# Designing a nanobody against a Frankia TusA family sulfurtransferase

The target is a TusA family sulfurtransferase from an unclassified Frankia: MTPSDAGTSAADHSGHDDRAAGHTDHTGHGAAWDGSQLTVDARGHRCPLPVIELARRIREVDVNADLQLWADDPAAAYDIPAWCRMRANTLVATRELASGGTAYLVRRCS

The starting binder is a nanobody (VHH): DVQLQASGGGSVQAGGSLRLSCVASQNISEIIAMGWYRQVPGSQRERVALIYLAGTDYAGSVEGRFTISRDNAKNSIYLQMNNLKPEDSAVYYCRAFGLDAYWGQGTQVTVSS

Predicted complex (target, then binder):
Amino acid sequence: MTPSDAGTSAADHSGHDDRAAGHTDHTGHGAAWDGSQLTVDARGHRCPLPVIELARRIREVDVNADLQLWADDPAAAYDIPAWCRMRANTLVATRELASGGTAYLVRRCS
Amino acid sequence: DVQLQASGGGSVQAGGSLRLSCVASQNISEIIAMGWYRQVPGSQRERVALIYLAGTDYAGSVEGRFTISRDNAKNSIYLQMNNLKPEDSAVYYCRAFGLDAYWGQGTQVTVSS
Repeated sequence: MTPSDAGTSAADHSGHDDRAAGHTDHTGHGAAWDGSQLTVDARGHRCPLPVIELARRIREVDVNADLQLWADDPAAAYDIPAWCRMRANTLVATRELASGGTAYLVRRCS
Repeated sequence: DVQLQASGGGSVQAGGSLRLSCVASQNISEIIAMGWYRQVPGSQRERVALIYLAGTDYAGSVEGRFTISRDNAKNSIYLQMNNLKPEDSAVYYCRAFGLDAYWGQGTQVTVSS
């Protein structure tokens, strides 16, 4: 009862109080995929920088966990899948961001 | 640790051609991207051409005149430079991108009018 629902974690459960999480700070992607362990915003950078950042940051997530990479260089649509194949990681999904660019959900497989 | 050795620079009259080569000390098949940058004294190095996993990119000033290519069997990339202009004169550097970035030694290109 009660003290615990007093809401230190009112940010809470499956509910995601966007504002409390702070992760909506100009990212605008709270709707992309809530389950990723890490979101990396590489918009504004030309290839190969988004893929380099993906390669660096994928080591920060657990094996079988997901990283979300945001990029707006059109070449990323080809380069990110190629990188995933080279490293035997999985490109799980892509999604257009309302704020511009594309989100790429990448699962670390090893 | 990747060491890069650039070569092929030289002097040429405007309108001429040169081909730069860059040999990596290790297998480049796991490198994310490689490319060429150039620098004139007093300026920042500027990107000239990149070759990455699924494509290439060129500076606007060289597009249509320069072609980057990769030969994994020789651990090399190349820059074919055609229709050279005096403003192409610079020291050209090879660069490789993996988890870290690496520079090669420069090779001088001089285009006389």

Residues are numbered sequentially along each chain, not by an antibody scheme. The site is mostly helical, with one stretch running from target Pro48 to Arg59 and another from Ala75 to Arg87, flanked by Arg46 and Cys47. All structures and binding outcomes here are computer predictions, not measurements.

Each step mutates the parent sequence, meaning the best design so far, and is compared with it.

## CDR2 and its surroundings

Step 1. What happens with L53N, A54K and Y58E? Binder Leu53 rests on target Ala82 and Trp83, binder Ala54 rests on target Tyr78, and both backbones hydrogen-bond to target Asp79. Binder Tyr58 has no consistent contact.

Result: The trio is predicted to be very damaging, and no reliable pose emerges. Polar side chains may suit this nonpolar patch poorly, though no single mutation can be blamed.

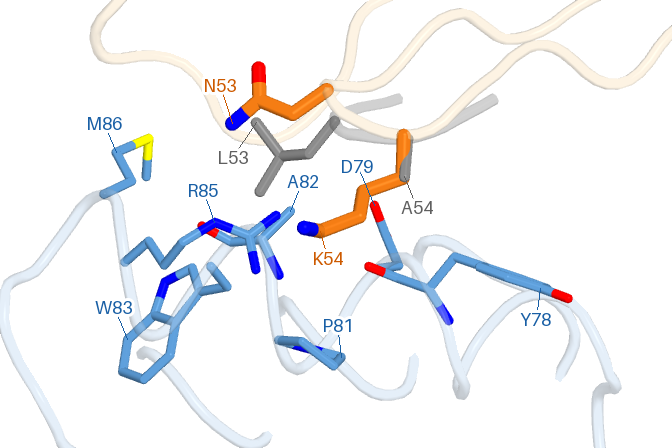
L53N and A54K, overlaid on the parent's pose near target Tyr78, Asp79, Ala82 and Trp83, with old side chains gray, new ones orange and target residues blue. Dashes in these pictures mark polar contacts in a single prediction; only those that persist from model to model count as bonds in the text.

Step 2. What if L53N comes with S29M and L50Q instead? Besides Leu53, this replaces binder Ser29, which grazes target Met86, and binder Leu50, which sits against target Pro48.

Result: Predicted affinity decreases sharply, and the binder's placement is uncertain. Turning two contacting leucines polar is a plausible cause.

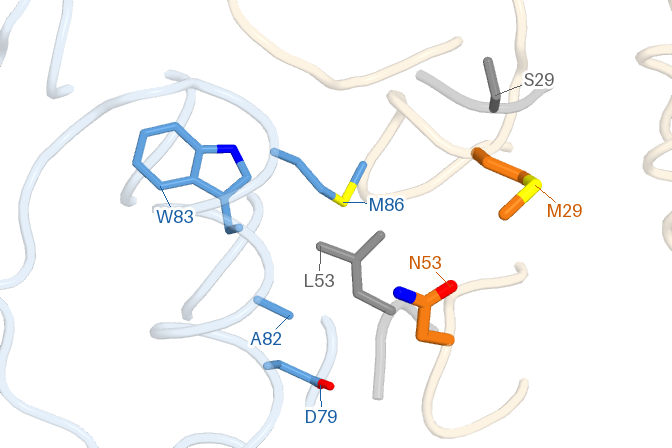
L53N and S29M near target Asp79, Ala82, Trp83 and Met86.

Step 3. Does T56I matter, given that binder Thr56 makes no lasting contact with the target?

Result: It is predicted to be tolerated, with essentially no change. Isoleucine finds no steady partner either, and the parent sequence is kept.

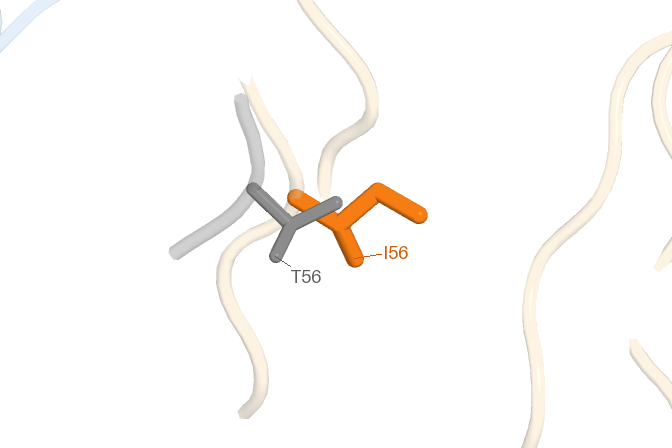
T56I, with no target residue near enough to draw.

## CDR3 and target Arg56

Step 4. What does D100V do? Binder Asp100 only brushes target Arg56.

Result: The variant comes out behind in the prediction, without a dependable pose. Aspartate's negative charge may help near the arginine despite so little contact.

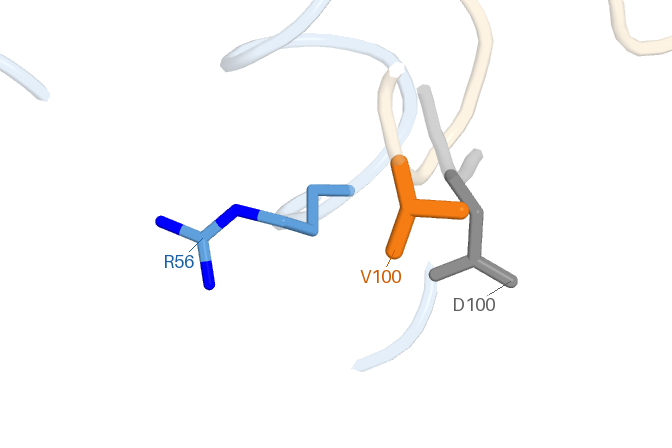
D100V beside target Arg56.

Step 5. How does D100Y fare, putting an aromatic ring in place of that same lightly touching aspartate?

Result: This too is predicted to impair binding, with the pose left unresolved. Both replacements remove the charge, which fits an electrostatic role, although an effect on loop shape is also possible.

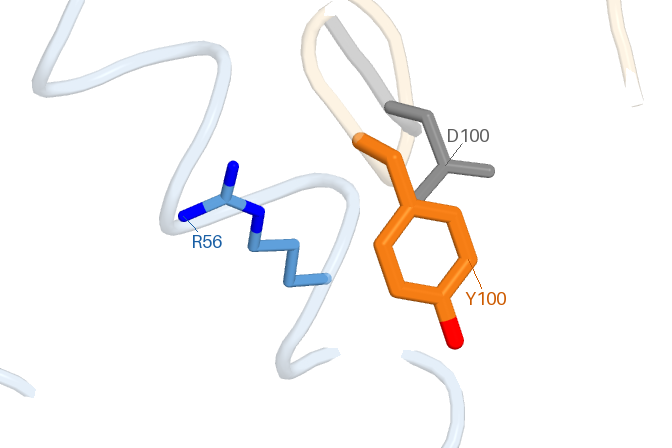
D100Y beside target Arg56.

Step 6. What about L99F? Binder Leu99 lies against target Ala55, and its backbone hydrogen-bonds to target Arg56.

Result: Binding is predicted to weaken greatly, and the model cannot place the binder with confidence. Phenylalanine is also hydrophobic, so the problem is probably size or shape.

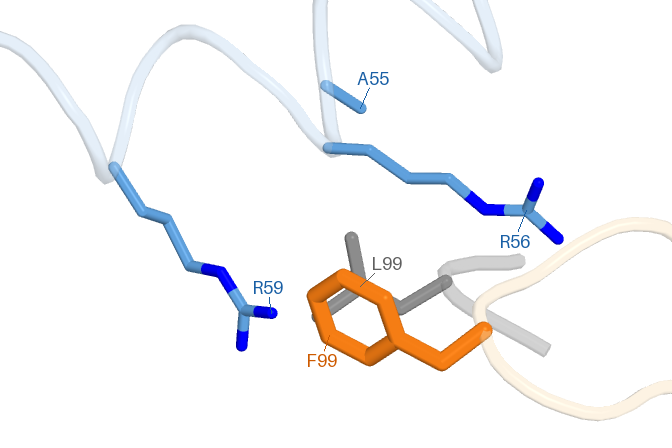
L99F, overlaid on the parent's pose near target Ala55, Arg56 and Arg59.

Step 7. How do E30R, A33L and L99G fare together? Binder Glu30 skims target Met86, binder Ala33 sits on target Pro48, and binder Leu99 covers target Ala55.

Result: The variant falls far behind in the prediction and has no trustworthy pose. Glycine removes a packing side chain, leucine may crowd the proline, and arginine reverses a charge. Any of these could contribute.

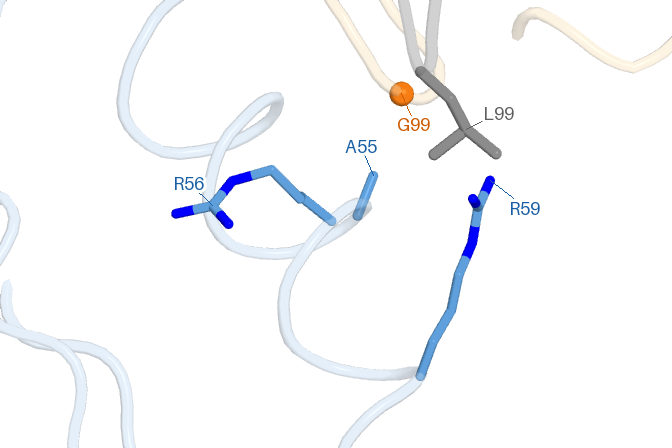
L99G near target Ala55, Arg56 and Arg59.

## Around target Asp79 and Trp83

Step 8. What follows from L53F, which puts a ring where binder Leu53 meets target Ala82 and Trp83?

Result: Predicted affinity decreases, and the pose is uncertain. Hydrophobicity alone seems insufficient here, perhaps because a rigid ring fits less well than leucine.

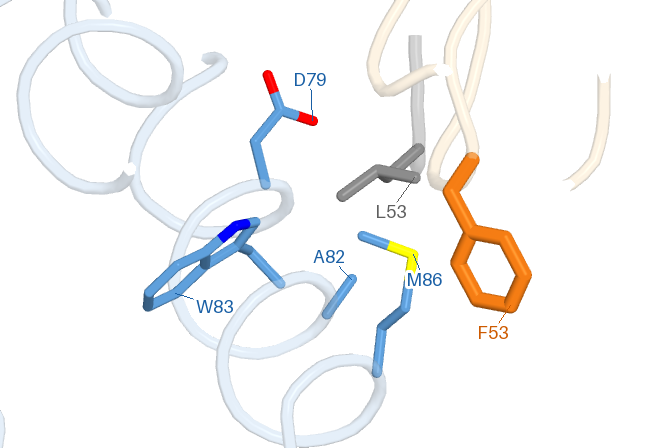
L53F near target Asp79, Ala82, Trp83 and Met86.

Step 9. What do Y52Q, D57L and L99N do? Binder Tyr52 touches target Cys47, Ala75 and Asp79, binder Asp57 forms a salt bridge with target Arg46, and binder Leu99 contacts target Ala55 and Arg56.

Result: The set is predicted to be damaging, and no clear pose is found. It removes a charge partner and two packing side chains, whose effects cannot be separated.

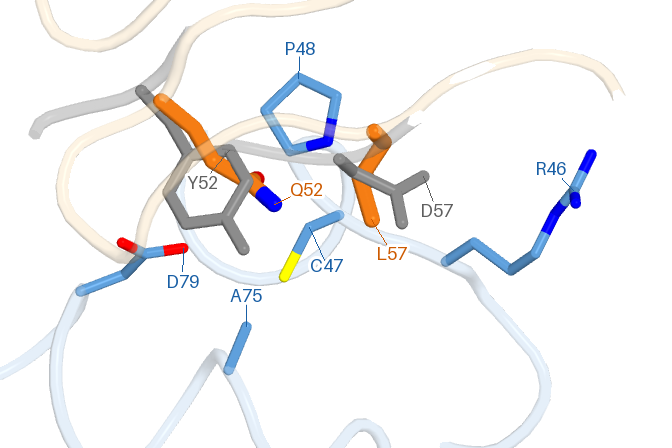
Y52Q and D57L near target Arg46, Cys47, Ala75 and Asp79.

Step 10. What if A54N, G98F and D100Y are combined? Binder Ala54 contacts target Tyr78 and Asp79, while binder Gly98 and Asp100 lightly touch target Ile52 and Arg56, respectively.

Result: The combination is predicted to weaken binding, again without a settled pose. D100Y is unfavorable by itself, so little can be concluded about the other two.

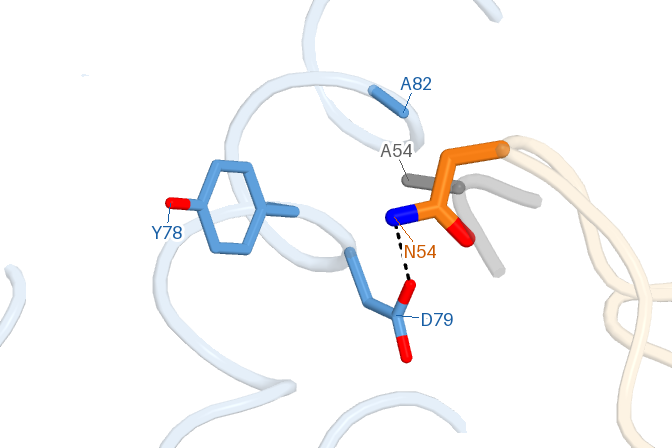
A54N near target Tyr78, Asp79 and Ala82.

Step 11. What is the effect of L53A, which shortens the binder side chain resting on target Ala82 and Trp83?

Result: It is predicted to impair binding severely, leaving the placement in doubt. Alanine is probably too short to fill leucine's space.

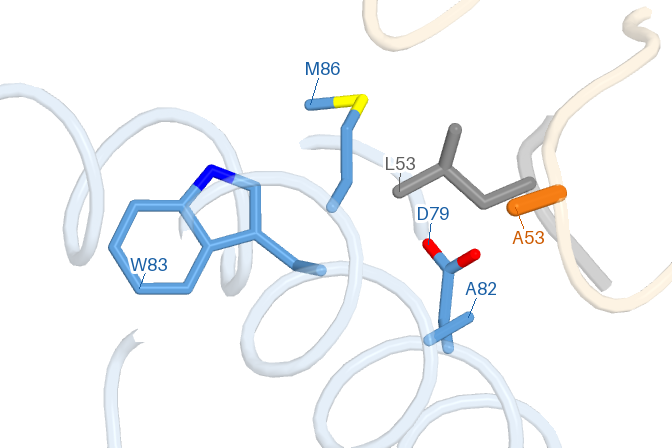
L53A, overlaid on the parent's pose near target Asp79, Ala82, Trp83 and Met86.

Step 12. How about S29K, E30D and A54G? Binder Ser29 and Glu30 both graze target Met86, and binder Ala54 leans on target Tyr78 while hydrogen-bonding to target Asp79.

Result: This variant comes out behind in the prediction, with an unreliable pose. Glycine loses a methyl group and may loosen CDR2, but the CDR1 mutations could matter too.

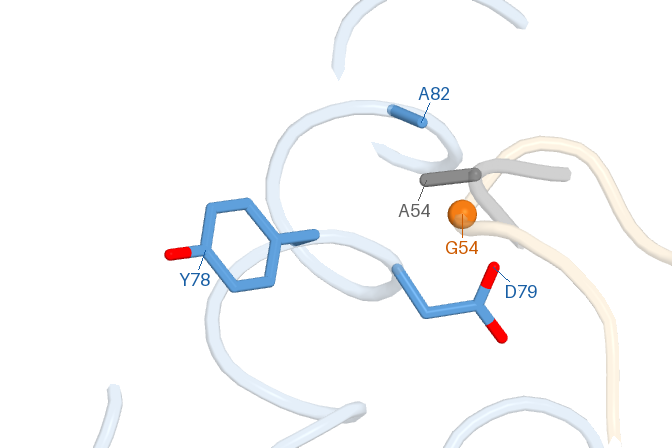
A54G, overlaid on the parent's pose near target Tyr78, Asp79 and Ala82.

Step 13. What happens with M34V, Y52K and T56I? Binder Met34 and Thr56 have no regular target contact, while binder Tyr52 touches target Cys47, Ala75 and Asp79.

Result: Predicted affinity increases greatly, and all three mutations enter the parent sequence. Binder Lys52 packs only against target Asp79, binder Val34 and Ile56 make no steady contact, and binder Leu53 loses its backbone hydrogen bond.

A positive charge beside the aspartate is an appealing explanation, but no salt bridge appears, and the contacts do not account for so large a gain. T56I is neutral alone, while M34V might act through the nanobody's fold, so the credit stays with the group.

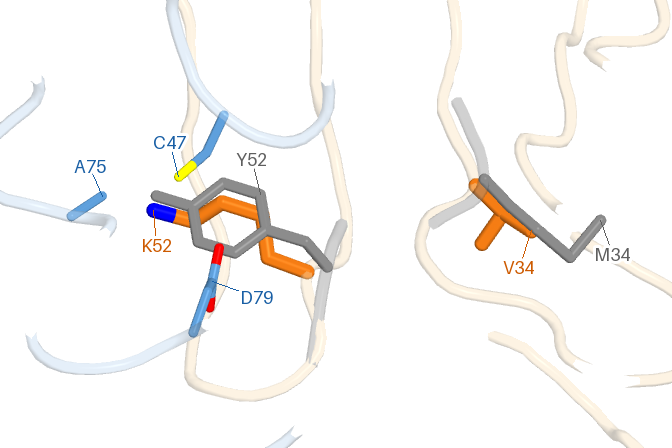
Y52K and M34V, with target Cys47, Ala75 and Asp79.

Step 14. How does L53A behave in this new parent sequence, where binder Leu53 still rests on target Ala82 and Trp83?

Result: Once more it is predicted to be very damaging. Binder Ala53 touches target Ala82 and Met86 but not Trp83. Binder Lys52 gains a salt bridge to target Asp79, while binder Ala54 loses its hydrogen bond to that residue. The new bridge apparently cannot make up for these losses.

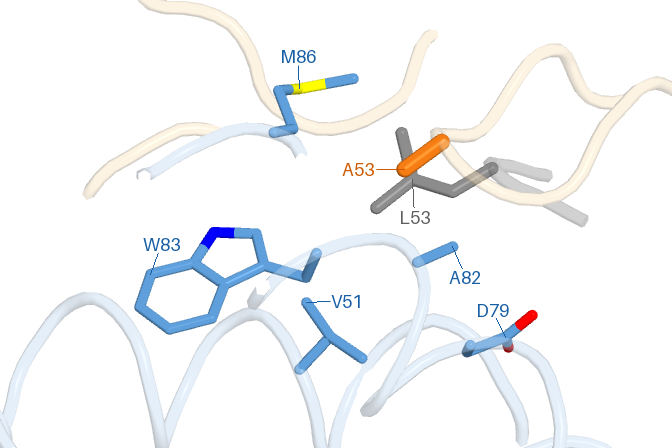
L53A near target Val51, Asp79, Ala82, Trp83 and Met86.

Step 15. Does the kind of positive side chain matter, as in K52R? Binder Lys52 lies against target Asp79.

Result: The mutation is predicted to strengthen binding and joins the parent sequence. Binder Arg52 forms a salt bridge with target Asp79 and also packs on target Ala75. Its broad, flat guanidinium group probably pairs with the carboxylate while covering more surface than lysine does.

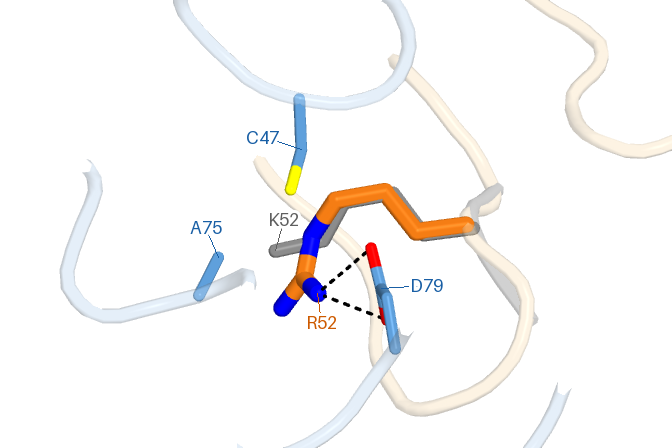
K52R near target Cys47, Ala75 and Asp79.

## Across the three binding loops

Step 16. What do E30D, I31M and R52Y do together? In this parent sequence, binder Glu30 forms a salt bridge with target Arg87, binder Ile31 skims target Met86, and binder Arg52 engages target Ala75 and Asp79.

Result: Predicted affinity decreases steeply. Binder Asp30 only grazes target Met86, binder Met31 has no steady contact, and binder Tyr52 keeps just target Ala75. Binder Leu50 gains packing on target Pro48, but binder Arg47 loses its hydrogen bond to the backbone of target Cys47. Losing two salt bridges at once is the likeliest cause.

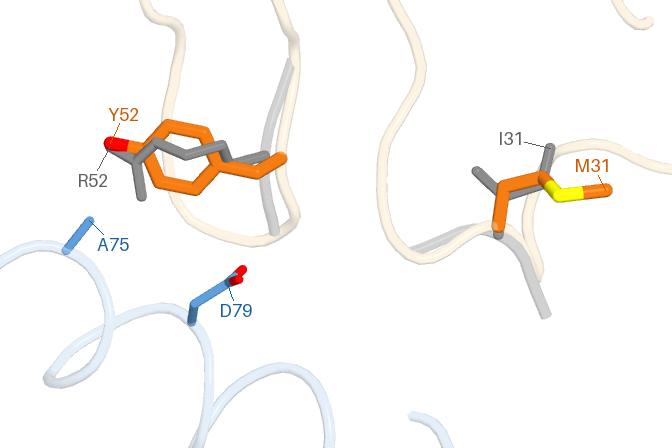
R52Y and I31M near target Ala75 and Asp79, with the parent overlaid on the new pose.

Step 17. What about I31H, G98H and L99I? Binder Ile31 and Gly98 brush target Met86 and Ile52, respectively. Binder Leu99 packs on target Ala55 and Arg56, with a backbone hydrogen bond to the arginine.

Result: These are predicted to impair binding. Binder His31 has no lasting contact and binder His98 still only brushes target Ile52. Binder Ile99 keeps the packing but loses the hydrogen bond, perhaps because branching near the backbone, or the neighboring histidine, shifts the loop. Elsewhere, binder Arg52 leaves target Ala75, while binder Leu50 and Leu53 pick up target Pro48 and Met86.

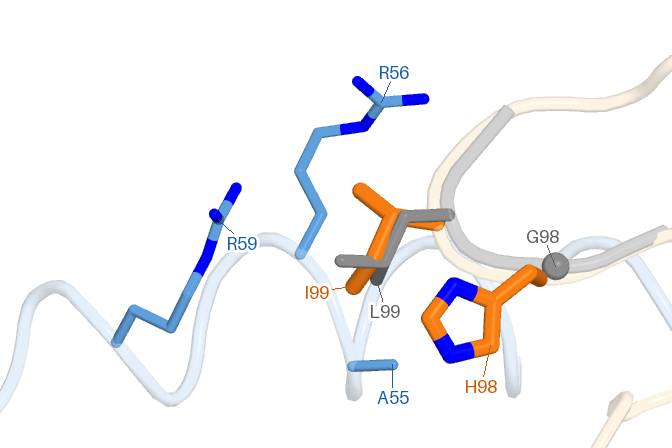
L99I and G98H near target Ala55, Arg56 and Arg59.

Step 18. How do L50H, F97I and D100T fare? Binder Leu50 lightly touches target Cys47 and Pro48, binder Phe97 covers target Pro48 and Ile52, and binder Asp100 grazes target Arg56.

Result: The variant comes out behind in the prediction. Binder His50 keeps the light contacts, binder Ile97 reaches only target Ile52, and binder Thr100 has no steady partner. Some packing is gained elsewhere, but binder Arg47 loses its hydrogen bond, and binder Arg52 and Leu99 lose target Ala75 and Ala55. Giving up the ring and the negative charge may both contribute.

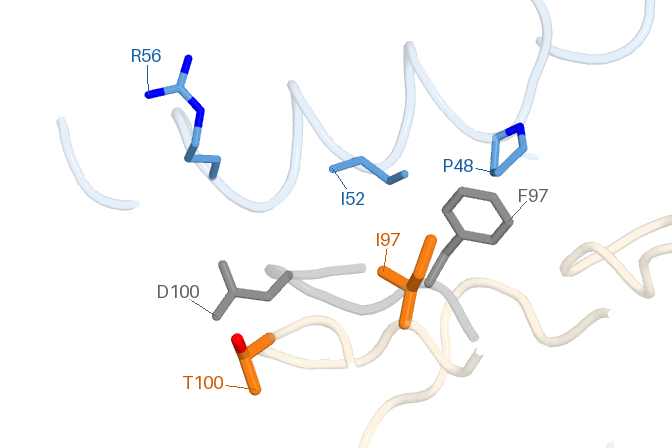
F97I and D100T near target Pro48, Ile52 and Arg56.

## What the target wants

The best design overall comes from step 15: DVQLQASGGGSVQAGGSLRLSCVASQNISEIIAVGWYRQVPGSQRERVALIRLAGIDYAGSVEGRFTISRDNAKNSIYLQMNNLKPEDSAVYYCRAFGLDAYWGQGTQVTVSS

It carries M34V, Y52R and T56I relative to the start. It is predicted to bind far more strongly, and its interface is modelled with confidence.

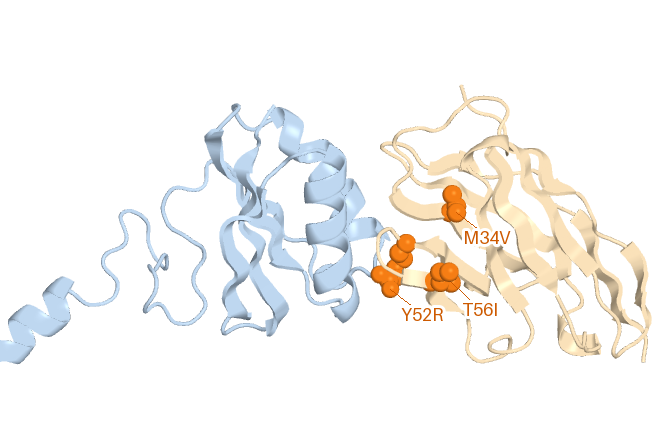
The final complex, with the target pale blue, the binder pale orange and the side chains that differ from the start as orange spheres.

The predictions favor a hydrophobic center edged by complementary charges. Binder Ile32, Ala33 and Phe97 cover the patch formed by target Pro48, Val51 and Ile52, though none is tested alone. Leucine is preferred at binder position 53, against target Ala82 and Trp83, and at binder position 99, against target Ala55 and Arg56. Binder Ala54 sits on target Tyr78, and backbone hydrogen bonds link binder Ala54 to target Asp79 and binder Leu99 to target Arg56. Binder Arg47 hydrogen-bonds to the backbone of target Cys47.

Among the charges, the clearest preference is for arginine at binder position 52, facing target Asp79. The predictions also favor keeping binder Asp100 near target Arg56 and, less directly, binder Glu30 opposite target Arg87. They argue against shrinking binder Leu53, swapping either key leucine for phenylalanine, or removing an acidic side chain just because its contact looks slight.